Student: How does a nanobody grip a surface where hydrophobic side chains and prolines lie among charged groups? The target is an MIP18 family-like domain-containing protein from Alphaproteobacteria.

Target sequence: MTEQAPPLEGTPLIAPSSTEHPLYDSVVEACRSVYDPEIPVNIYDLGLVYTIRIDDEGAVDVTMTLTAPGCPVAGEMPGWVAAAIEPLPGVKQVDVDLTWEPQWGMEMMSDEARLELGFM

Starting nanobody: QVQLQESGGGLVQPGGSLRLSCAASGSISSKYMMGWYRQAPGKQREPVAISFPRGDTDYAEPVKGRFTISRDNAQNKVYLQMNSLKPEDTAVYYCWLLQPGSPSPSWGQGTQVTVSS

Folding the sequences together gives this model.
């Protein structure tokens, strides 16, 4: 386990991510282009992305959460994530699902996110 | 309302090089994803290259090692350097960008690249 990965992605509390798939790093970078509307950190480093699944046909399934269930953009953010992943070479289909299990907490942020918020 | 205009296409011999440019009508942000698609006659558009906000890039397999995407946010431009061109690279090339929080990208009008003897 690296100090720079968000703590929960792909752990036994959630489904495993396709970390060895050739598109995995590009999907992570696409997720890093999506920002939480209230916290000036991208959603991947906030720990909001729980699972990235990619099959051999290029279908991408992302399971993610939000900082709170009553978030005003709960209906929109999955579409923003899908729009960031769709243009990646080799991607054929994108589905993004919200979950609230496990509940998100601030301890789920990466070390990079903690540093950014401390300097802002 | 960013509008995009490509340029730099043309006719080139196999093995040659071209540099495409994409000019944006408004300021481009370091937070935008940006890239290039191409469409050959009778085929669907396909991705070519991506520039991520943090500076990483990705390429479609047929162009890896031959094409390089770059961007100049200060000049509101995105470039595609195309080396070792092959007849299979013949297509209309489109640039695009995706603003954070947008459900769809903005597209340019396209520039024709023809690779022929």
């Amino acid at each position: 386990m690296t100090e720079q990965a968000p703590p929960l992605e792909g752990t036994p509390l959630i489904a495993p991510s396709s970390t060895e798939h050739p598109l995995y790093d590009s999907v992570v970078e696409a997720c890093r282009s999506v920002y939480d509307p209230e916290i000036p950190v991208n959603i991947y480093d906030l720990g909001l992305v729980y699972t990235i699944r990619i099959d051999d046909e290029g279908a991408v399934d992302v399971t993610m959460t939000l900082t709170a269930p009553g978030c005003p953009v709960a209906g929109e953010m999955p579409g923003w994530v899908a729009a960031a992943i769709e243009p990646l070479p080799g991607v054929k289909q994108v589905d993004v699902d919200l979950t609230w299990e496990p509940q998100w907490g601030m301890e789920m942020m990466s070390d990079e996110a903690r540093l950014e918020l401390g300097f802002m | 309302q960013v509008q995009l205009q490509e340029s730099g296409g043309g006719l080139v011999q196999p093995g040659g090089s071209l540099r495409l440019s994409c000019a944006a009508s408004g300021s481009i942000s370091s937070k935008y994803m940006m890239g290039w698609y191409r469409q050959a006659p009778g085929k669907q558009r396909e991705p070519v290259a991506i520039s991520f906000p943090r500076g990483d890039t990705d390429y479609a397999e047929p162009v890896k090692g031959r094409f390089t995407i770059s961007r100049d946010n200060a000049q509101n431009k995105v470039y595609l350097q195309m080396n070792s061109l092959k007849p299979e690279d013949t297509a209309v090339y489109y640039c695009w960008l995706l603003q954070p929080g947008s459900p769809s990208p903005s597209w340019g009008q396209g520039t024709q690249v023809t690779v022929s003897s």

Tutor: It has to cover the nonpolar parts while accommodating the charges. Every structure and effect on binding here is computed, not measured. Numbering runs sequentially along each chain, without an antibody scheme.

Initially, the binder's I50 and F52 in CDR2 lie against target L88, while its framework meets target P87 and P89. Its CDR1 reaches target S33 and Y35, and its CDR3 reaches target W80, A83 and A84.

Student: What does F52L+P53A+G101S+P103R do to the binder?

Tutor: It is predicted to be very harmful. Binder F52 originally covers target S26, E29, A30 and L88, P53 meets target S33, and the G101 backbone hydrogen-bonds to target W80. The candidate has no reliable placement. Losing the aromatic face may matter, but the mutations cannot be separated.

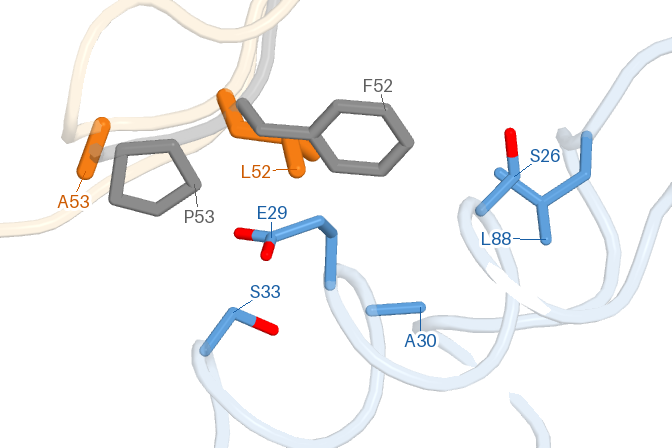
F52L+P53A is overlaid on the earlier pose near target S26, E29, A30, S33 and L88, with old side chains gray, new ones orange and target residues blue. These views use one predicted model apiece and draw its polar contacts as dashes; the text follows the consensus of the predictions, so the two can differ.

Student: And F52M+Y59S+G101A?

Tutor: This is also predicted to be very harmful, with no trustworthy pose. Flexible methionine may cover target A30 and L88 less well than a flat ring, though the mutations beside target P89 and W80 could contribute too.

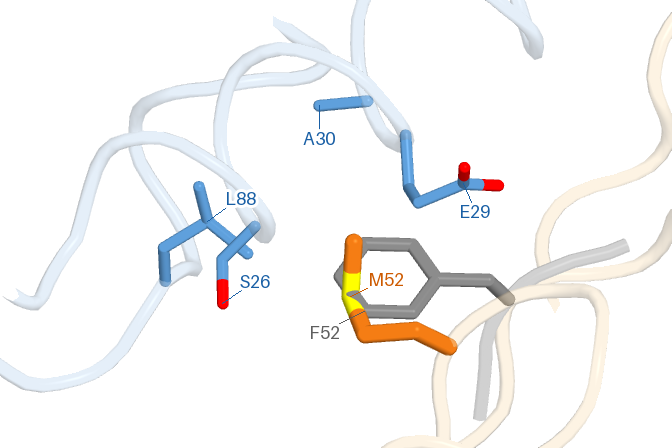
F52M is shown with target S26, E29, A30 and L88.

Student: What about Y59F+W96Q+P100Y+P103D?

Tutor: The prediction is strongly harmful, and the binding mode becomes uncertain. Binder W96 in CDR3 rests on target P87, a ring-on-ring contact that glutamine cannot reproduce. The other positions only graze the target, although replacing the prolines could loosen CDR3.

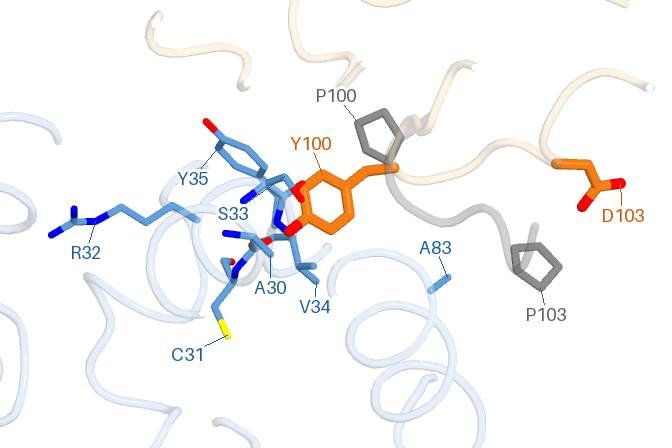
P100Y+P103D is overlaid on the earlier pose near target S33, Y35 and A83.

Student: How does M33A+P53S+G101E fare?

Tutor: It is predicted to be harmful, though less severely. Binder M33 in CDR1 spans target A30, S33 and A84, and alanine may be too short for that. With no dependable pose and several mutations, the cause stays open.

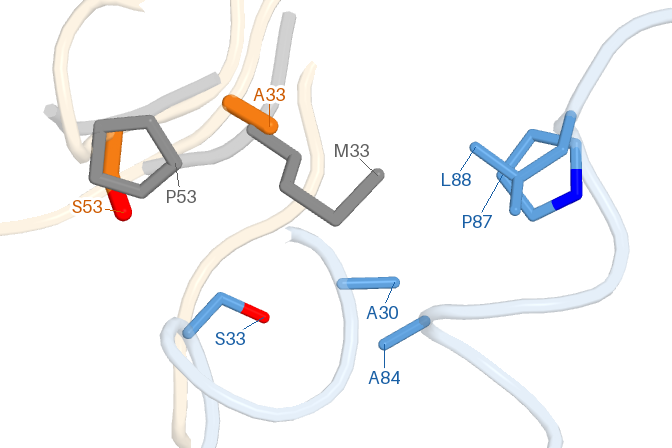
M33A+P53S is overlaid on the earlier pose near target A30, S33 and A84.

Student: What happens with D56H+Y59W+P100T+S102V?

Tutor: It is predicted to be very helpful and becomes the running best, with all these mutations carried forward. In CDR2, D56 placed a negative charge near target E29, whereas histidine packs against that glutamate. In CDR3, P100 only brushed target S33, whereas threonine lies against target Y35 and hydrogen-bonds to its backbone.

Binder W59 and V102 remain peripheral, and M33 loses touch with target A30. Relieved repulsion and the new hydrogen bond are plausible causes, but neither is isolated.

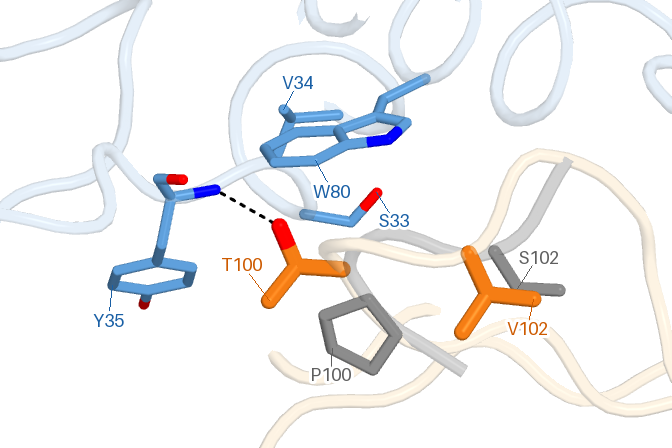
P100T+S102V is shown with target S33, V34, Y35 and W80.

Student: What does I50E do on that background?

Tutor: Alone, it is predicted to be very harmful. Binder I50 sits against target P87 and L88, and with glutamate no convincing pose remains. Burying a carboxylate against these nonpolar side chains probably costs its hydration and offers little in return.

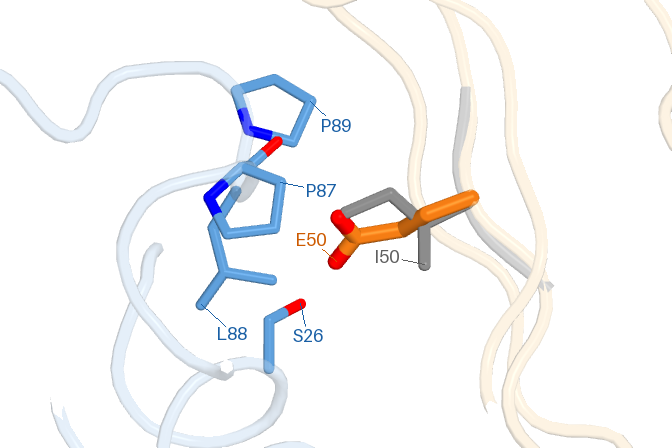
I50E is overlaid on the earlier pose near target P87, L88 and P89.

Student: And I50F+F52V+G101L+V102W?

Tutor: A strongly harmful effect is predicted, again without a reliable pose. The residues covering target L88 stay hydrophobic, but one grows and the other shrinks, so shape may matter as well as polarity. The added bulk near target W80 is another possible cause.

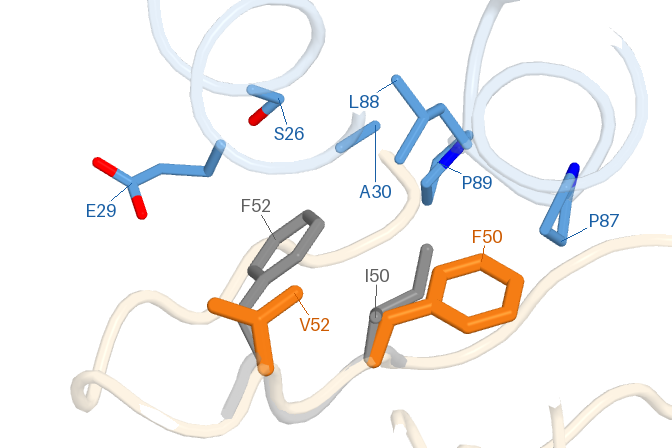
I50F+F52V is overlaid on the earlier pose near target A30, P87 and L88.

Student: What about I50N+F52V+R54M?

Tutor: That combination is predicted to be very harmful, and its placement is unresolved. It puts a polar amide where isoleucine met target P87 and L88, and removes the neighboring aromatic ring. It also removes binder R54, which in the running best forms a salt bridge with target E29 and lies along target R32 despite their like charges. Any of these could matter.

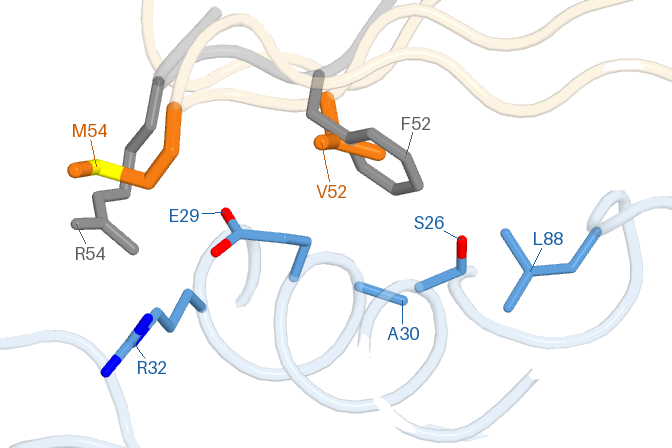
F52V+R54M is overlaid on the earlier pose near target E29, A30, R32 and L88.

Student: How does K31F+R54E+V102M compare?

Tutor: It is predicted to be very harmful. Binder F31 meets target Y35 as lysine did, and M102 still grazes target W80. But E54 holds no lasting contact, so the salt bridge goes, and binder F52 leaves target S26. Swapping positive charges for a neutral and a negative one may suit this acidic target poorly.

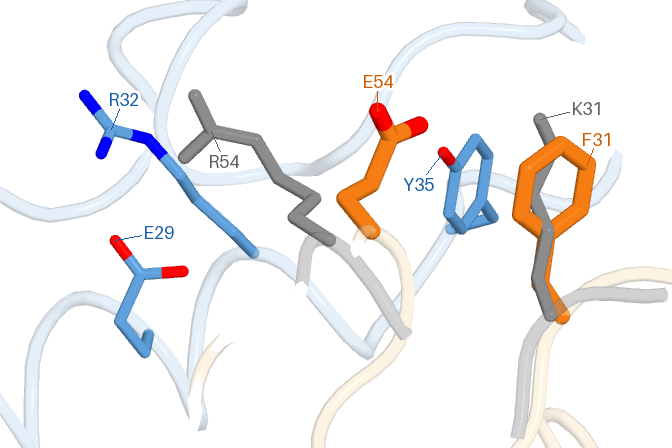
K31F+R54E is shown with target E29, R32 and Y35.

Student: What does G101E do alone?

Tutor: It is predicted to be very harmful. Like glycine, the glutamate only brushes target W80, and binder T100 even gains packing there, so the contacts do not explain the loss. One possibility is that a negative charge is unwelcome near the loop carrying target D36.

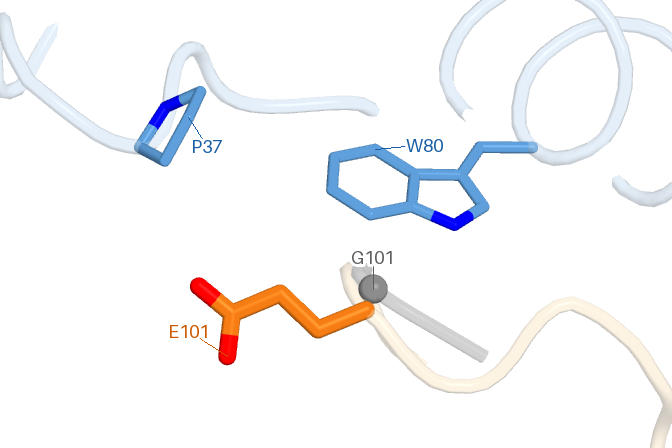
G101E is shown with target P37 and W80.

Student: And D58L+L98Y+V102L+S104G?

Tutor: The candidate comes out as very harmful in the prediction, with no credible pose. Leucine cannot make binder D58's side-chain hydrogen bond to target S26. Tyrosine may also crowd target A83 and A84, where binder L98 fits. The mutations at 102 and 104 affect positions with little or no contact.

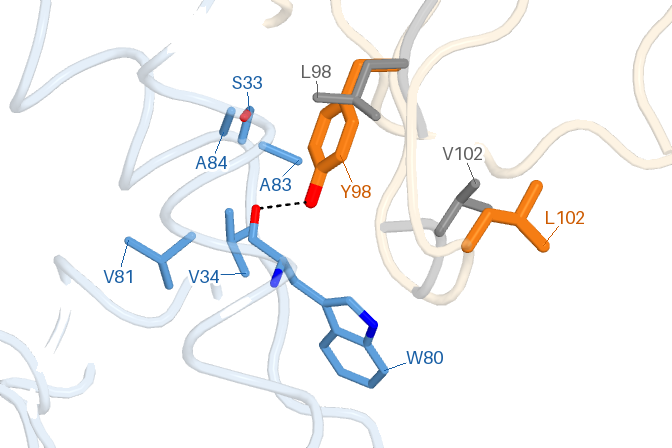
L98Y+V102L is shown with target W80, A83 and A84.

Student: What about W59Y?

Tutor: This reversion is predicted to be helpful and joins the running best. Either ring only skims target P89, but binder H56 gains a hydrogen bond to target E29, so the smaller ring may let CDR2 settle differently. It also suggests that the earlier gain came despite the tryptophan.

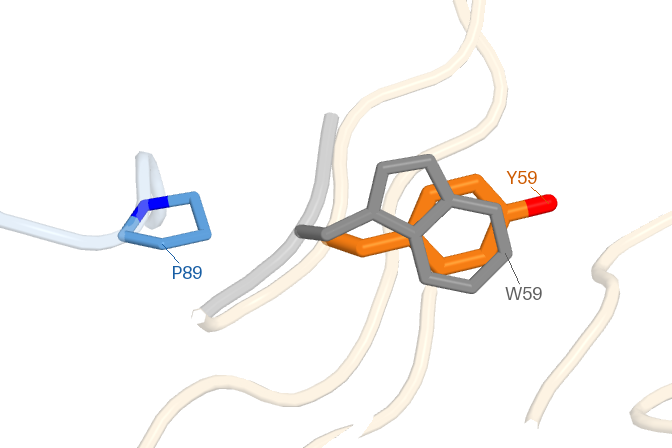
W59Y is shown with target P89.

Student: How does K31I fare?

Tutor: It is predicted to be very harmful. Isoleucine still lies against target Y35, yet target E29 loses its salt bridge with binder R54 and its hydrogen bond with H56. Lysine's charge or reach may help position the binder, which would also fit the candidate containing K31F.

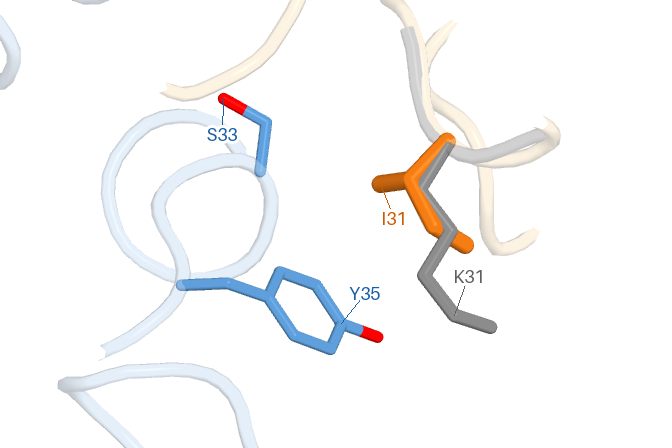
K31I is shown with target S33 and Y35.

Student: What happens with D58E+G101R+V102S?

Tutor: The set is predicted to be helpful and is carried into the running best. Glycine 101 barely reached target W80, whereas arginine lies against target Y35, P37 and W80 and hydrogen-bonds to the D36 backbone. Its long, positive side chain plausibly suits these rings beside an acid. Binder E58 keeps the hydrogen bond to target S26 and adds packing on P89, while binder S102 stays peripheral.

Elsewhere in the binder, M33 regains target A30, H56 switches its hydrogen bond from target E29 to S26, and T100 now bonds to target Y35 backbone to backbone. R54 loses its salt bridge with target E29, so that pairing seems dispensable. No single mutation can take the credit.

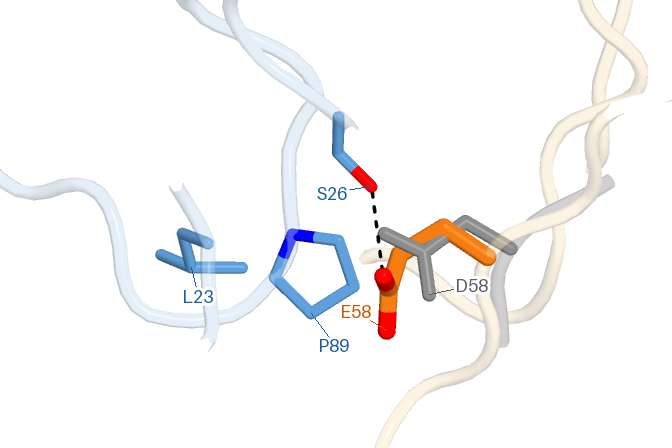
D58E is shown with target L23, S26 and P89.

Student: And Y59F?

Tutor: It is predicted to be harmless, with about the same result, and the running best keeps tyrosine. Both rings make only glancing contact with target P89, so the hydroxyl seems to add little.

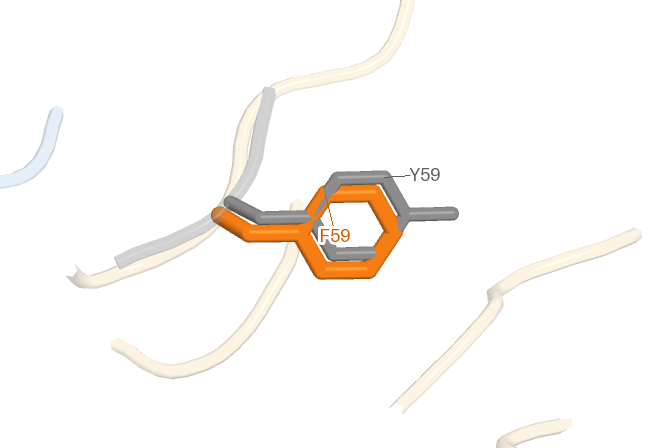
Y59F is shown with no target residue close enough to be drawn.

Student: What about M33D+R54D+T100G+R101D?

Tutor: Together they are predicted to be very harmful. Binder D33 trades methionine's packing for a hydrogen bond to target S33. Binder R54 had been paired with target E112, whereas D54 sits near the like charge of target E29. G100 loses the hydrogen bond and packing with target Y35, and D101 retains only target W80.

Binder I50, F52 and P53 also shed contacts, although P47 gains target L88. Added negative charge and lost packing probably both contribute.

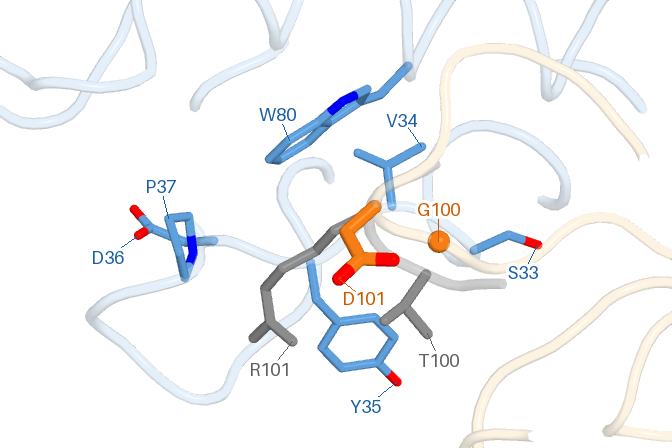
T100G+R101D is shown with target Y35, D36, P37 and W80.

Student: Which design is best overall?

Tutor: The one carrying D56H+D58E+P100T+G101R, with positions 59 and 102 back to their starting residues. It is predicted to be far better than the start, and its modelled interface is confident.

Final nanobody: QVQLQESGGGLVQPGGSLRLSCAASGSISSKYMMGWYRQAPGKQREPVAISFPRGHTEYAEPVKGRFTISRDNAQNKVYLQMNSLKPEDTAVYYCWLLQTRSPSPSWGQGTQVTVSS

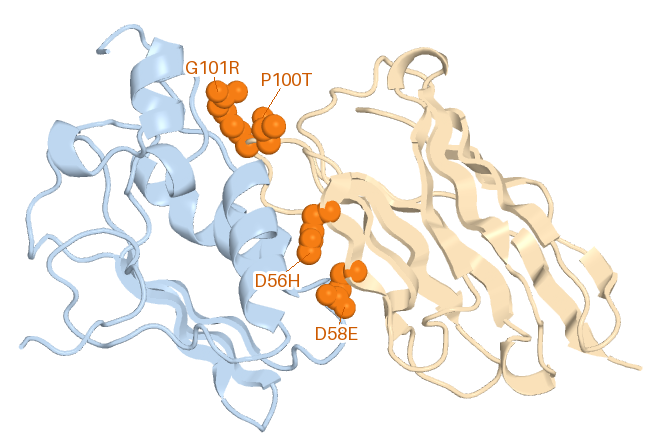
The whole final complex is shown with the target pale blue, the binder pale orange and side chains that differ from the start as orange spheres.

Student: So what does this target want from a binder?

Tutor: The predictions favor well-fitted nonpolar cover for target A30, A83, A84 and P87 to P89, supplied by binder M33, I50, F52, W96 and L98, with framework Y37 and P47. Of these, only I50 is tested alone.

Around that patch, they favor lysine at binder 31 against target Y35, arginine at 54 near the target's acids, and histidine at 56 and glutamate at 58 bonding to target S26. In CDR3, they favor threonine at 100 beside target Y35 and arginine at 101 across target Y35, P37 and W80. Apart from the lysine, these preferences rest on grouped mutations. Binder 59 accepts tyrosine or phenylalanine, while tryptophan does less well.

The predictions argue against glutamate at 50 or 101 and isoleucine at 31. More tentatively, they argue against acids at 54 or 56 and against giving up the aromatic ring at 52.